# Antibody contacts on the helices and loop of a TrmB-domain protein

The site posed a mixed chemical problem. Its helices presented leucines, isoleucines and a tyrosine beside both acidic and basic side chains, and a connecting loop added methionine and proline. A binder had to cover the nonpolar surface without burying a charge that lacked a partner.

The target was a transcription regulator TrmB N-terminal domain-containing protein from a marine sediment metagenome, and the binder was an antibody Fv. All structures and outcomes here came from prediction, with nothing measured.

Target sequence: MIKITKIDKILELLTERELTSLEISTKLGIDKDILYPKLSRLDKENRTMRTNDKKPYKYIAITPKALLKQLYDIMDKKMKPISSLNEIEQKSLTKIEEMIE

Starting Fv: VH: DVQLQESGPSLVKPSQTLSLTCSVTGDSVKDRPWSWIRKFPGNRLEYMGYVNQDGSTYYNPSLKSRISITRDTSKNQYYLDLNSVTTEDTATYYCANGGLEYWGQGTLVTVSA VL: DIVLTQSPATLSVTPGNSVSLSCRASQSISLILHWYQQKSHESPRLLIKYAFYLESGIPSRFRGRGRGTRFRLSINSVETEDFGMYFCQQSYNYHWTFGGGTKLEIK

A model of the two together, with the target as the first chain:
Amino acid sequence: MIKITKIDKILELLTERELTSLEISTKLGIDKDILYPKLSRLDKENRTMRTNDKKPYKYIAITPKALLKQLYDIMDKKMKPISSLNEIEQKSLTKIEEMIE
Amino acid sequence: DVQLQESGPSLVKPSQTLSLTCSVTGDSVKDRPWSWIRKFPGNRLEYMGYVNQDGSTYYNPSLKSRISITRDTSKNQYYLDLNSVTTEDTATYYCANGGLEYWGQGTLVTVSA
Amino acid sequence: DIVLTQSPATLSVTPGNSVSLSCRASQSISLILHWYQQKSHESPRLLIKYAFYLESGIPSRFRGRGRGTRFRLSINSVETEDFGMYFCQQSYNYHWTFGGGTKLEIK
Repeated sequence: MIKITKIDKILELLTERELTSLEISTKLGIDKDILYPKLSRLDKENRTMRTNDKKPYKYIAITPKALLKQLYDIMDKKMKPISSLNEIEQKSLTKIEEMIE
Repeated sequence: DVQLQESGPSLVKPSQTLSLTCSVTGDSVKDRPWSWIRKFPGNRLEYMGYVNQDGSTYYNPSLKSRISITRDTSKNQYYLDLNSVTTEDTATYYCANGGLEYWGQGTLVTVSA
Repeated sequence: DIVLTQSPATLSVTPGNSVSLSCRASQSISLILHWYQQKSHESPRLLIKYAFYLESGIPSRFRGRGRGTRFRLSINSVETEDFGMYFCQQSYNYHWTFGGGTKLEIK
């Protein structure tokens, strides 16, 4: 039997959609003093990335499912071509291209 | 469930304005972008343009200033007007959401004298 | 304009066999390429977004691959309901364009 960690639960949420640290804390019932070190670890391990430039910051898992959904939300729902993507949005596309290999 | 339905004339004379309506159910026209696409005889598809949730528009440069896409959020409809049509505008016209996930059934418009 | 060239124009196949359809872009479009199916007297149906992402409800016998300028749509074990037109479409820039289509027909 495999034990499900708090890191695993955070990643599961962030695979489904981008969330703020407050949203993660609320959904999992995790205090922010416990959450922030885990978010920092995930960022250092390149398992999540930030998706916006203005507070409150949102995060997403670096997985094909999550990044493709974000790309769909940016380009199709907001009707933005690649020439209008900001640096963070462009990084998401680059991550997807790297992962398809 | 989102559904789209085109309506309008099936025959338009050269030099007139082609006007089509898309009626939307299961979603609100105000809340997201909406597109028009056409398919010519011979199976060639052309993206015509969209109206965004803020009312701003994008139009295919090949249609220049002949095209107008507008909406009426109170009727949950959006519209295509194509001015100064010629026989080359004969096509099946489709409405769709902005991402082209949901399409109407299409309506054939023939431009003939 | 970004020109999408689809080949072959017509592909004849016996049900149960597998096929691969090609779409080539005139410039790199990253993975911003989508596939549609249109059967006779029906509207286009979205199959695949962003080169490889299978839309909900689309059978797993459909598979997309490619990036840059060369893309393919594969159908493993073609079924009778798969016959019809297939189009690729790019949304890389504001001026969205479609390929000329491939007709998949029964041999």

Residues are numbered sequentially along each chain, not by an antibody scheme. Those marked heavy or light are the binder's, and unmarked ones are the target's. Each trial was built on and compared with the template, the best design up to that point.

## Heavy CDR-H1 at the edge of the site

Trial 1 made heavy Arg32Asp, replacing an arginine with no stable hold on the target. The design ranked higher and became the template. Heavy Asp32 formed a salt bridge with Lys77, while light Lys49 stopped packing against Tyr72. Placing a carboxylate near the lysine, where there had been a like charge, probably explained the gain.

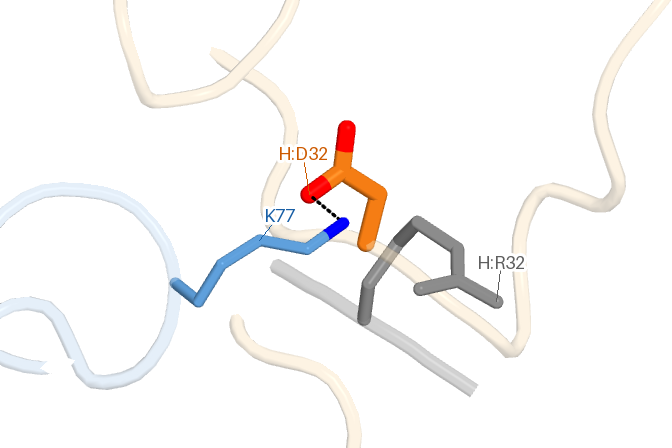
Heavy Arg32Asp beside target Lys77, with the old side chain gray, the new one orange and target residues blue. Only one of the repeated predictions is pictured each time, with dashes for its possible hydrogen bonds; some don't hold up in repeat predictions, and the text doesn't count them.

Trial 2 tested heavy Asp31Glu, at a neighbor that also lacked a lasting contact. The ranking was essentially unchanged, and the template stayed. The longer acid found no partner either, suggesting that this side chain lay outside the interface.

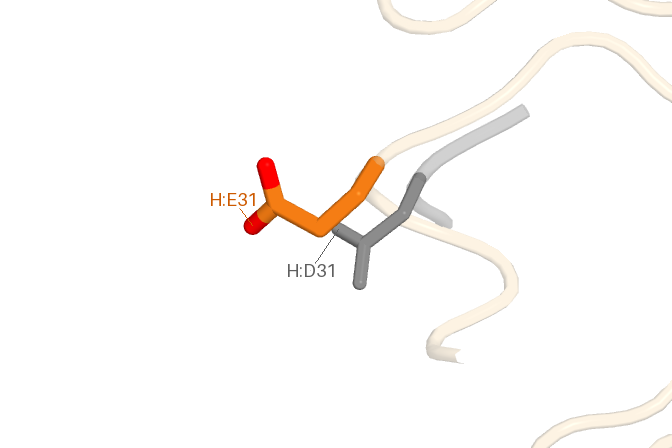
Heavy Asp31Glu, with no target residue near enough to draw.

## Light CDR-L2 on the helix and the contacts around Met79

Trial 3 combined heavy Asp31Ala with light Tyr50Leu/Tyr53Met/Tyr94His. Light Tyr50, in CDR-L2, had packed against Leu68, Leu71 and Tyr72 and hydrogen-bonded to Asp76. Light Tyr53 had touched Leu68, light Tyr94 had rested on Pro81, and heavy Asp31 had been free.

The set ranked level with the template and was not kept. Light Leu50 preserved the packing without the hydrogen bond, light Met53 reached Leu68 and Lys69, and light His94 stayed on Pro81. Lys77 lost its bonds to heavy Asp32 and heavy Gln53 but paired with heavy Glu101. Tyr72 traded its hydrogen bond with that glutamate for one with the heavy Gly99 backbone, and gained packing from light His34. These exchanges may have offset one another.

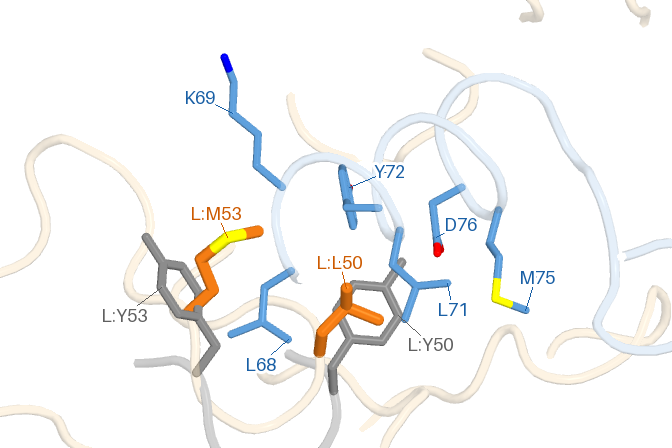
Light Tyr50Leu/Tyr53Met with target Leu68, Lys69, Leu71, Tyr72, Met75 and Asp76.

Trial 4 introduced light Tyr50Val/Tyr92Met. Besides the helix-facing light Tyr50, this replaced a CDR-L3 tyrosine that packed on Ile82 and shared a backbone-to-backbone hydrogen bond with it. The predicted loss was large, and the pair was dropped. No reliable complex emerged. Valine may have been too short to cover the helix as tyrosine and leucine had, although its effect could not be separated from the methionine's.

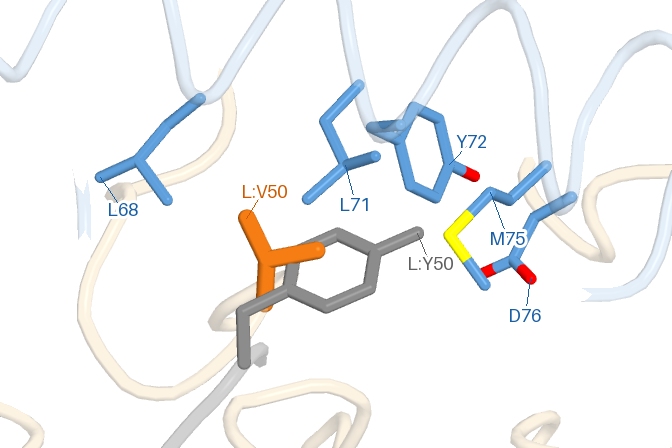
Light Tyr50Val with target Leu68, Leu71, Tyr72, Met75 and Asp76.

In trial 5, heavy Asn52Arg/Gly98Phe altered a CDR-H2 asparagine lying against Met79 and a CDR-H3 glycine that only grazed Asp76 and Met79. The variant ranked far lower and was discarded. Its placement was too uncertain to read contacts from, but either larger side chain could have crowded the space around Met79.

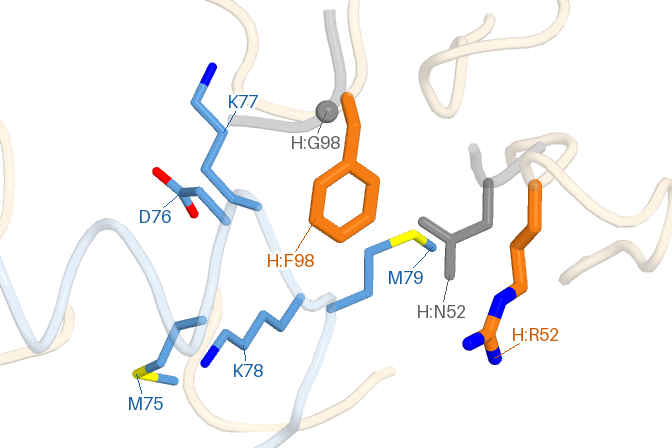
Heavy Asn52Arg/Gly98Phe near target Met75, Asp76, Lys77, Lys78 and Met79.

Trial 6 joined heavy Pro33Arg to light Ser30Asp/Tyr50Lys/Tyr94Arg. Heavy Pro33 had packed on Met79 and light Ser30 had hydrogen-bonded to Glu97, while the tyrosines covered the helix and Pro81. This was computed to be strongly unfavorable, and the template stood. The model settled on no dependable arrangement. Plausibly, the new charges suited the nonpolar contacts poorly, and the aspartate repelled Glu97.

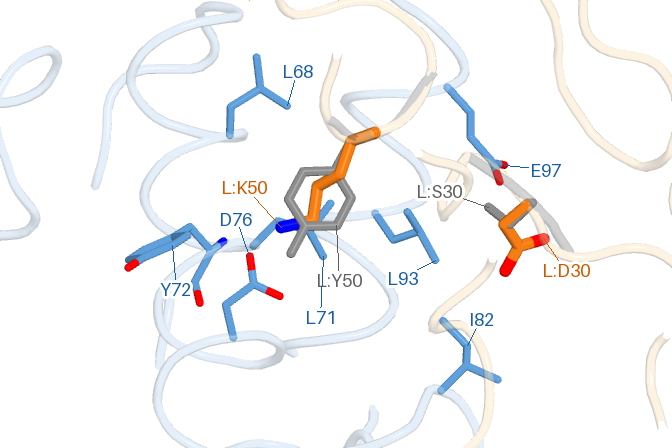
Light Ser30Asp/Tyr50Lys laid onto the template's pose, near target Leu68, Leu71, Tyr72, Asp76, Ile82, Leu93 and Glu97.

Trial 7 made heavy Gly98Leu and light Ser30Ile/Tyr50Leu/Tyr92Ile. The old residues had, respectively, brushed Asp76 and Met79, bonded to Glu97, covered the helix and held Ile82. The design fell far below the template and was set aside, with no trustworthy docking to inspect. Light Tyr50Leu had been tolerated in trial 3, so suspicion fell more on its companions. Bulk at heavy position 98 was shared with trial 5, and isoleucine could not replace the serine's hydrogen bond.

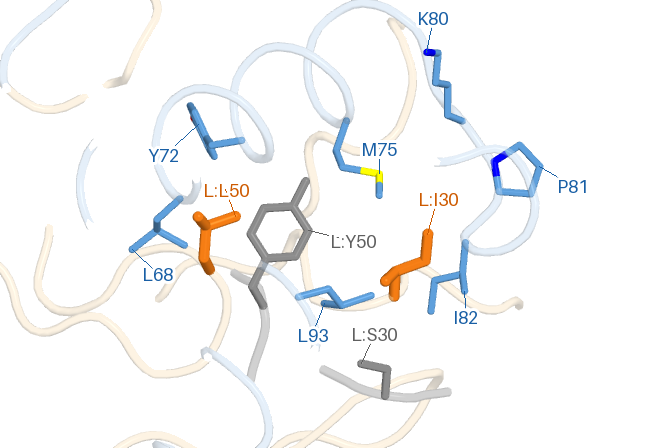
Light Ser30Ile/Tyr50Leu with target Leu68, Tyr72, Met75, Lys80, Pro81, Ile82 and Leu93.

Trial 8 paired heavy Asn52Asp with light Ile32Met/Phe52Met/Asn93Gly. Heavy Asn52 had contacted Met79, light Ile32 had contacted Met75, and light Phe52 had spanned Leu68, Ile96 and Ile100. Light Asn93 had just skimmed Pro81. The combination was predicted to impair binding severely and was not adopted. Its binding mode remained unresolved. Flexible methionines may have fitted less well than the stiffer originals, or the new acid may have been costly beside Met79.

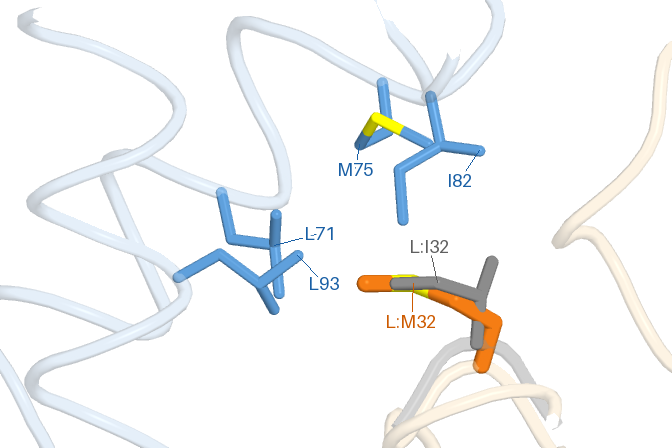
Light Ile32Met among target Leu71, Met75, Ile82 and Leu93.

## The CDR3 loops facing Pro81, Ile82 and Tyr72

Trial 9 isolated light Tyr94His, at the ring resting on Pro81. The ranking hardly moved, so tyrosine stayed. Histidine packed on the same proline, suggesting that either flat ring could serve.

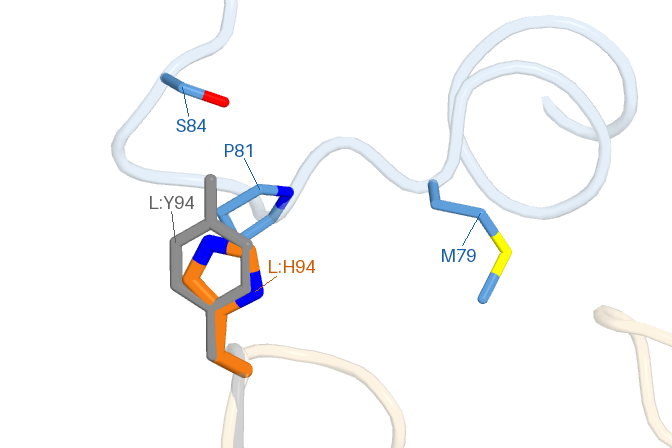
Light Tyr94His with target Met79, Pro81 and Ser84.

Trial 10 combined heavy Gly99Ala with light Tyr92Ala. The glycine had made glancing contact with Asp76, and the tyrosine had held Ile82 by packing and through its backbone. A predicted gain made this the new template.

Heavy Ala99 packed against Tyr72 and Asp76. Light Ala92 kept both interactions with Ile82, and light Ile32 extended its packing to Leu71 and Ile82. The added methyl may have filled a small gap, while removing the ring may have let the light chain settle closer. Neither mutation was tested alone.

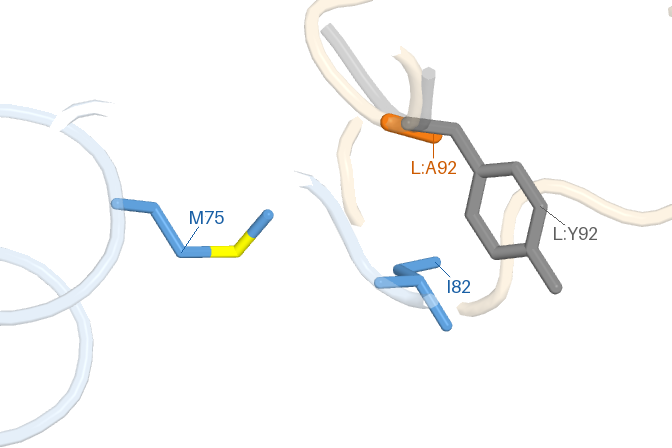
Light Tyr92Ala beside target Met75 and Ile82.

## The leucine and isoleucine patch and the Lys77 rim

Trial 11 made heavy Asp31Ile/Pro33Leu and light Tyr50Asp/Phe52Leu. Heavy Asp31 had by then lightly touched Lys77, heavy Pro33 lay on Met79, and the aromatic pair covered the patch formed by Leu68, Leu71, Tyr72, Ile96 and Ile100. The result was a steep predicted loss, leaving the template in place. No credible interface was modelled. An aspartate among nonpolar residues and near Asp76 was a likely liability, though any of the mutations could have contributed.

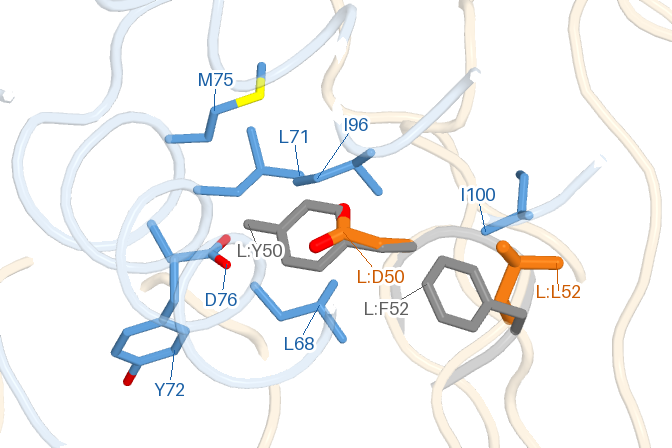
Light Tyr50Asp/Phe52Leu laid onto the template's pose, with target Leu68, Leu71, Tyr72, Met75, Asp76, Ile96 and Ile100.

Trial 12 brought together heavy Lys30Thr and light Leu31Ile/Tyr53Ser/Asn93Asp. Light Leu31, in CDR-L1, had packed on Leu93, Ile96, Glu97 and Ile100. Light Tyr53 had touched Leu68, light Asn93 had grazed Pro81, and heavy Lys30 had no persistent partner. This design ranked higher and took over as the template.

Light Ile31 retained only Leu93 and Ile100, and the other replacements behaved much like their predecessors. Elsewhere, heavy Pro33 gained packing on Lys77, and light Tyr50 gained a hydrogen bond to the Leu71 backbone. A small shift in seating may have helped, but the contacts did not identify a responsible mutation.

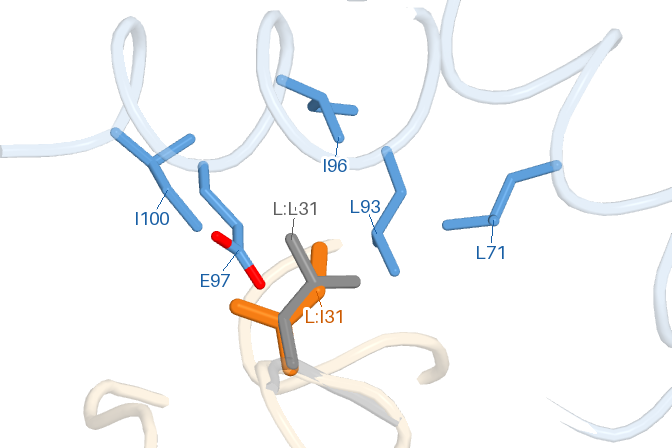
Light Leu31Ile with target Leu71, Leu93, Ile96, Glu97 and Ile100.

Trial 13 tested heavy Pro33Tyr with light Phe52Ile. The proline had packed on Lys77 and Met79, and the phenylalanine on Leu68, Ile96 and Ile100. The pair was computed to be unfavorable and was not carried forward.

Heavy Tyr33 packed on Lys78 and Met79 and bonded to the Lys78 backbone, while light Ile31 reached Leu71. However, light Ile52 missed Ile96, heavy Ala99 left Tyr72, and Lys77 lost both its salt bridge with heavy Asp32 and its backbone bond with heavy Gln53. The new contacts apparently did not repay those losses.

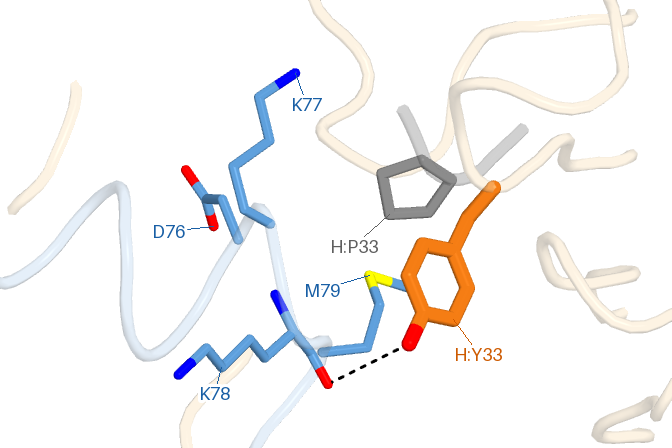
Heavy Pro33Tyr near target Asp76, Lys77, Lys78 and Met79.

Trial 14 made heavy Asp31Asn, at a residue whose backbone now hydrogen-bonded to Lys77. The prediction was neutral, and aspartate was retained. Asparagine kept the bond, as expected for a main-chain contact.

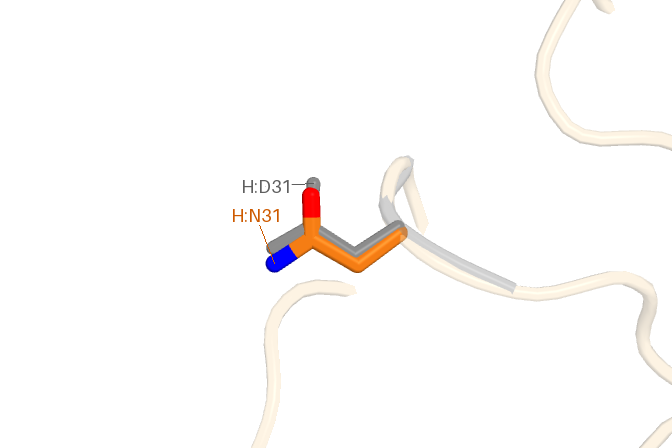
Heavy Asp31Asn, with no target residue close enough to be shown.

Trial 15 combined heavy Asp32Lys with light Phe52Leu, changing the salt-bridge partner of Lys77 and the ring spanning Leu68, Ile96 and Ile100. The variant ranked lower, and the template held. Heavy Lys32 found no stable partner, and light Leu52 reached only Ile100. Heavy Pro33 and heavy Gln53 also let go of Lys77, and heavy Ala99 of Tyr72. The charge reversal mirrored trial 1, although reduced nonpolar coverage probably contributed too.

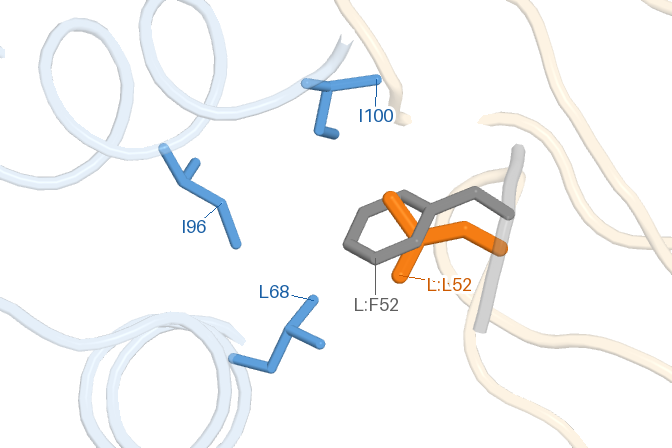
Light Phe52Leu with target Leu68, Ile96 and Ile100.

## The assembled interface

The best design came from trial 12 and carried heavy Lys30Thr/Arg32Asp/Gly99Ala and light Leu31Ile/Tyr53Ser/Tyr92Ala/Asn93Asp. It ranked far above the start, with a confidently predicted interface.

Final Fv: VH: DVQLQESGPSLVKPSQTLSLTCSVTGDSVTDDPWSWIRKFPGNRLEYMGYVNQDGSTYYNPSLKSRISITRDTSKNQYYLDLNSVTTEDTATYYCANGALEYWGQGTLVTVSA VL: DIVLTQSPATLSVTPGNSVSLSCRASQSISIILHWYQQKSHESPRLLIKYAFSLESGIPSRFRGRGRGTRFRLSINSVETEDFGMYFCQQSADYHWTFGGGTKLEIK

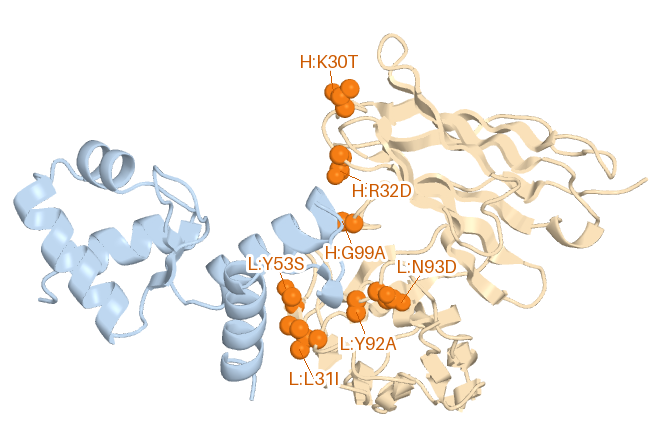
The whole final complex, with the target pale blue, the binder pale orange and side chains that differ from the start as orange spheres.

The predictions favored an acid at heavy 32 facing Lys77, the only gain traced to a single mutation. They also favored keeping a nonpolar core: light Tyr50 and light Phe52 over the helices, isoleucines at light 31 and 32, and heavy Pro33, heavy Tyr50 and light Trp96 around Met79. Light 50 tolerated leucine in one combination, and light 94 accepted tyrosine or histidine on Pro81. Alanines at heavy 99 and light 92 were favored as a pair, while the heavy 31 side chain appeared to matter little.

Polar partners bordered this core, with heavy Glu101 at Tyr72, light Lys49 at Asp76, heavy Gln53 at the Lys77 backbone, and light Ser30 and light Arg67 at Glu97. The predictions argued against a positive charge at heavy 32 and, on the weaker evidence of combined mutations, against bulk at heavy 98, charge at light 50, and replacing heavy Pro33, heavy Asn52, light Ser30 or light Phe52.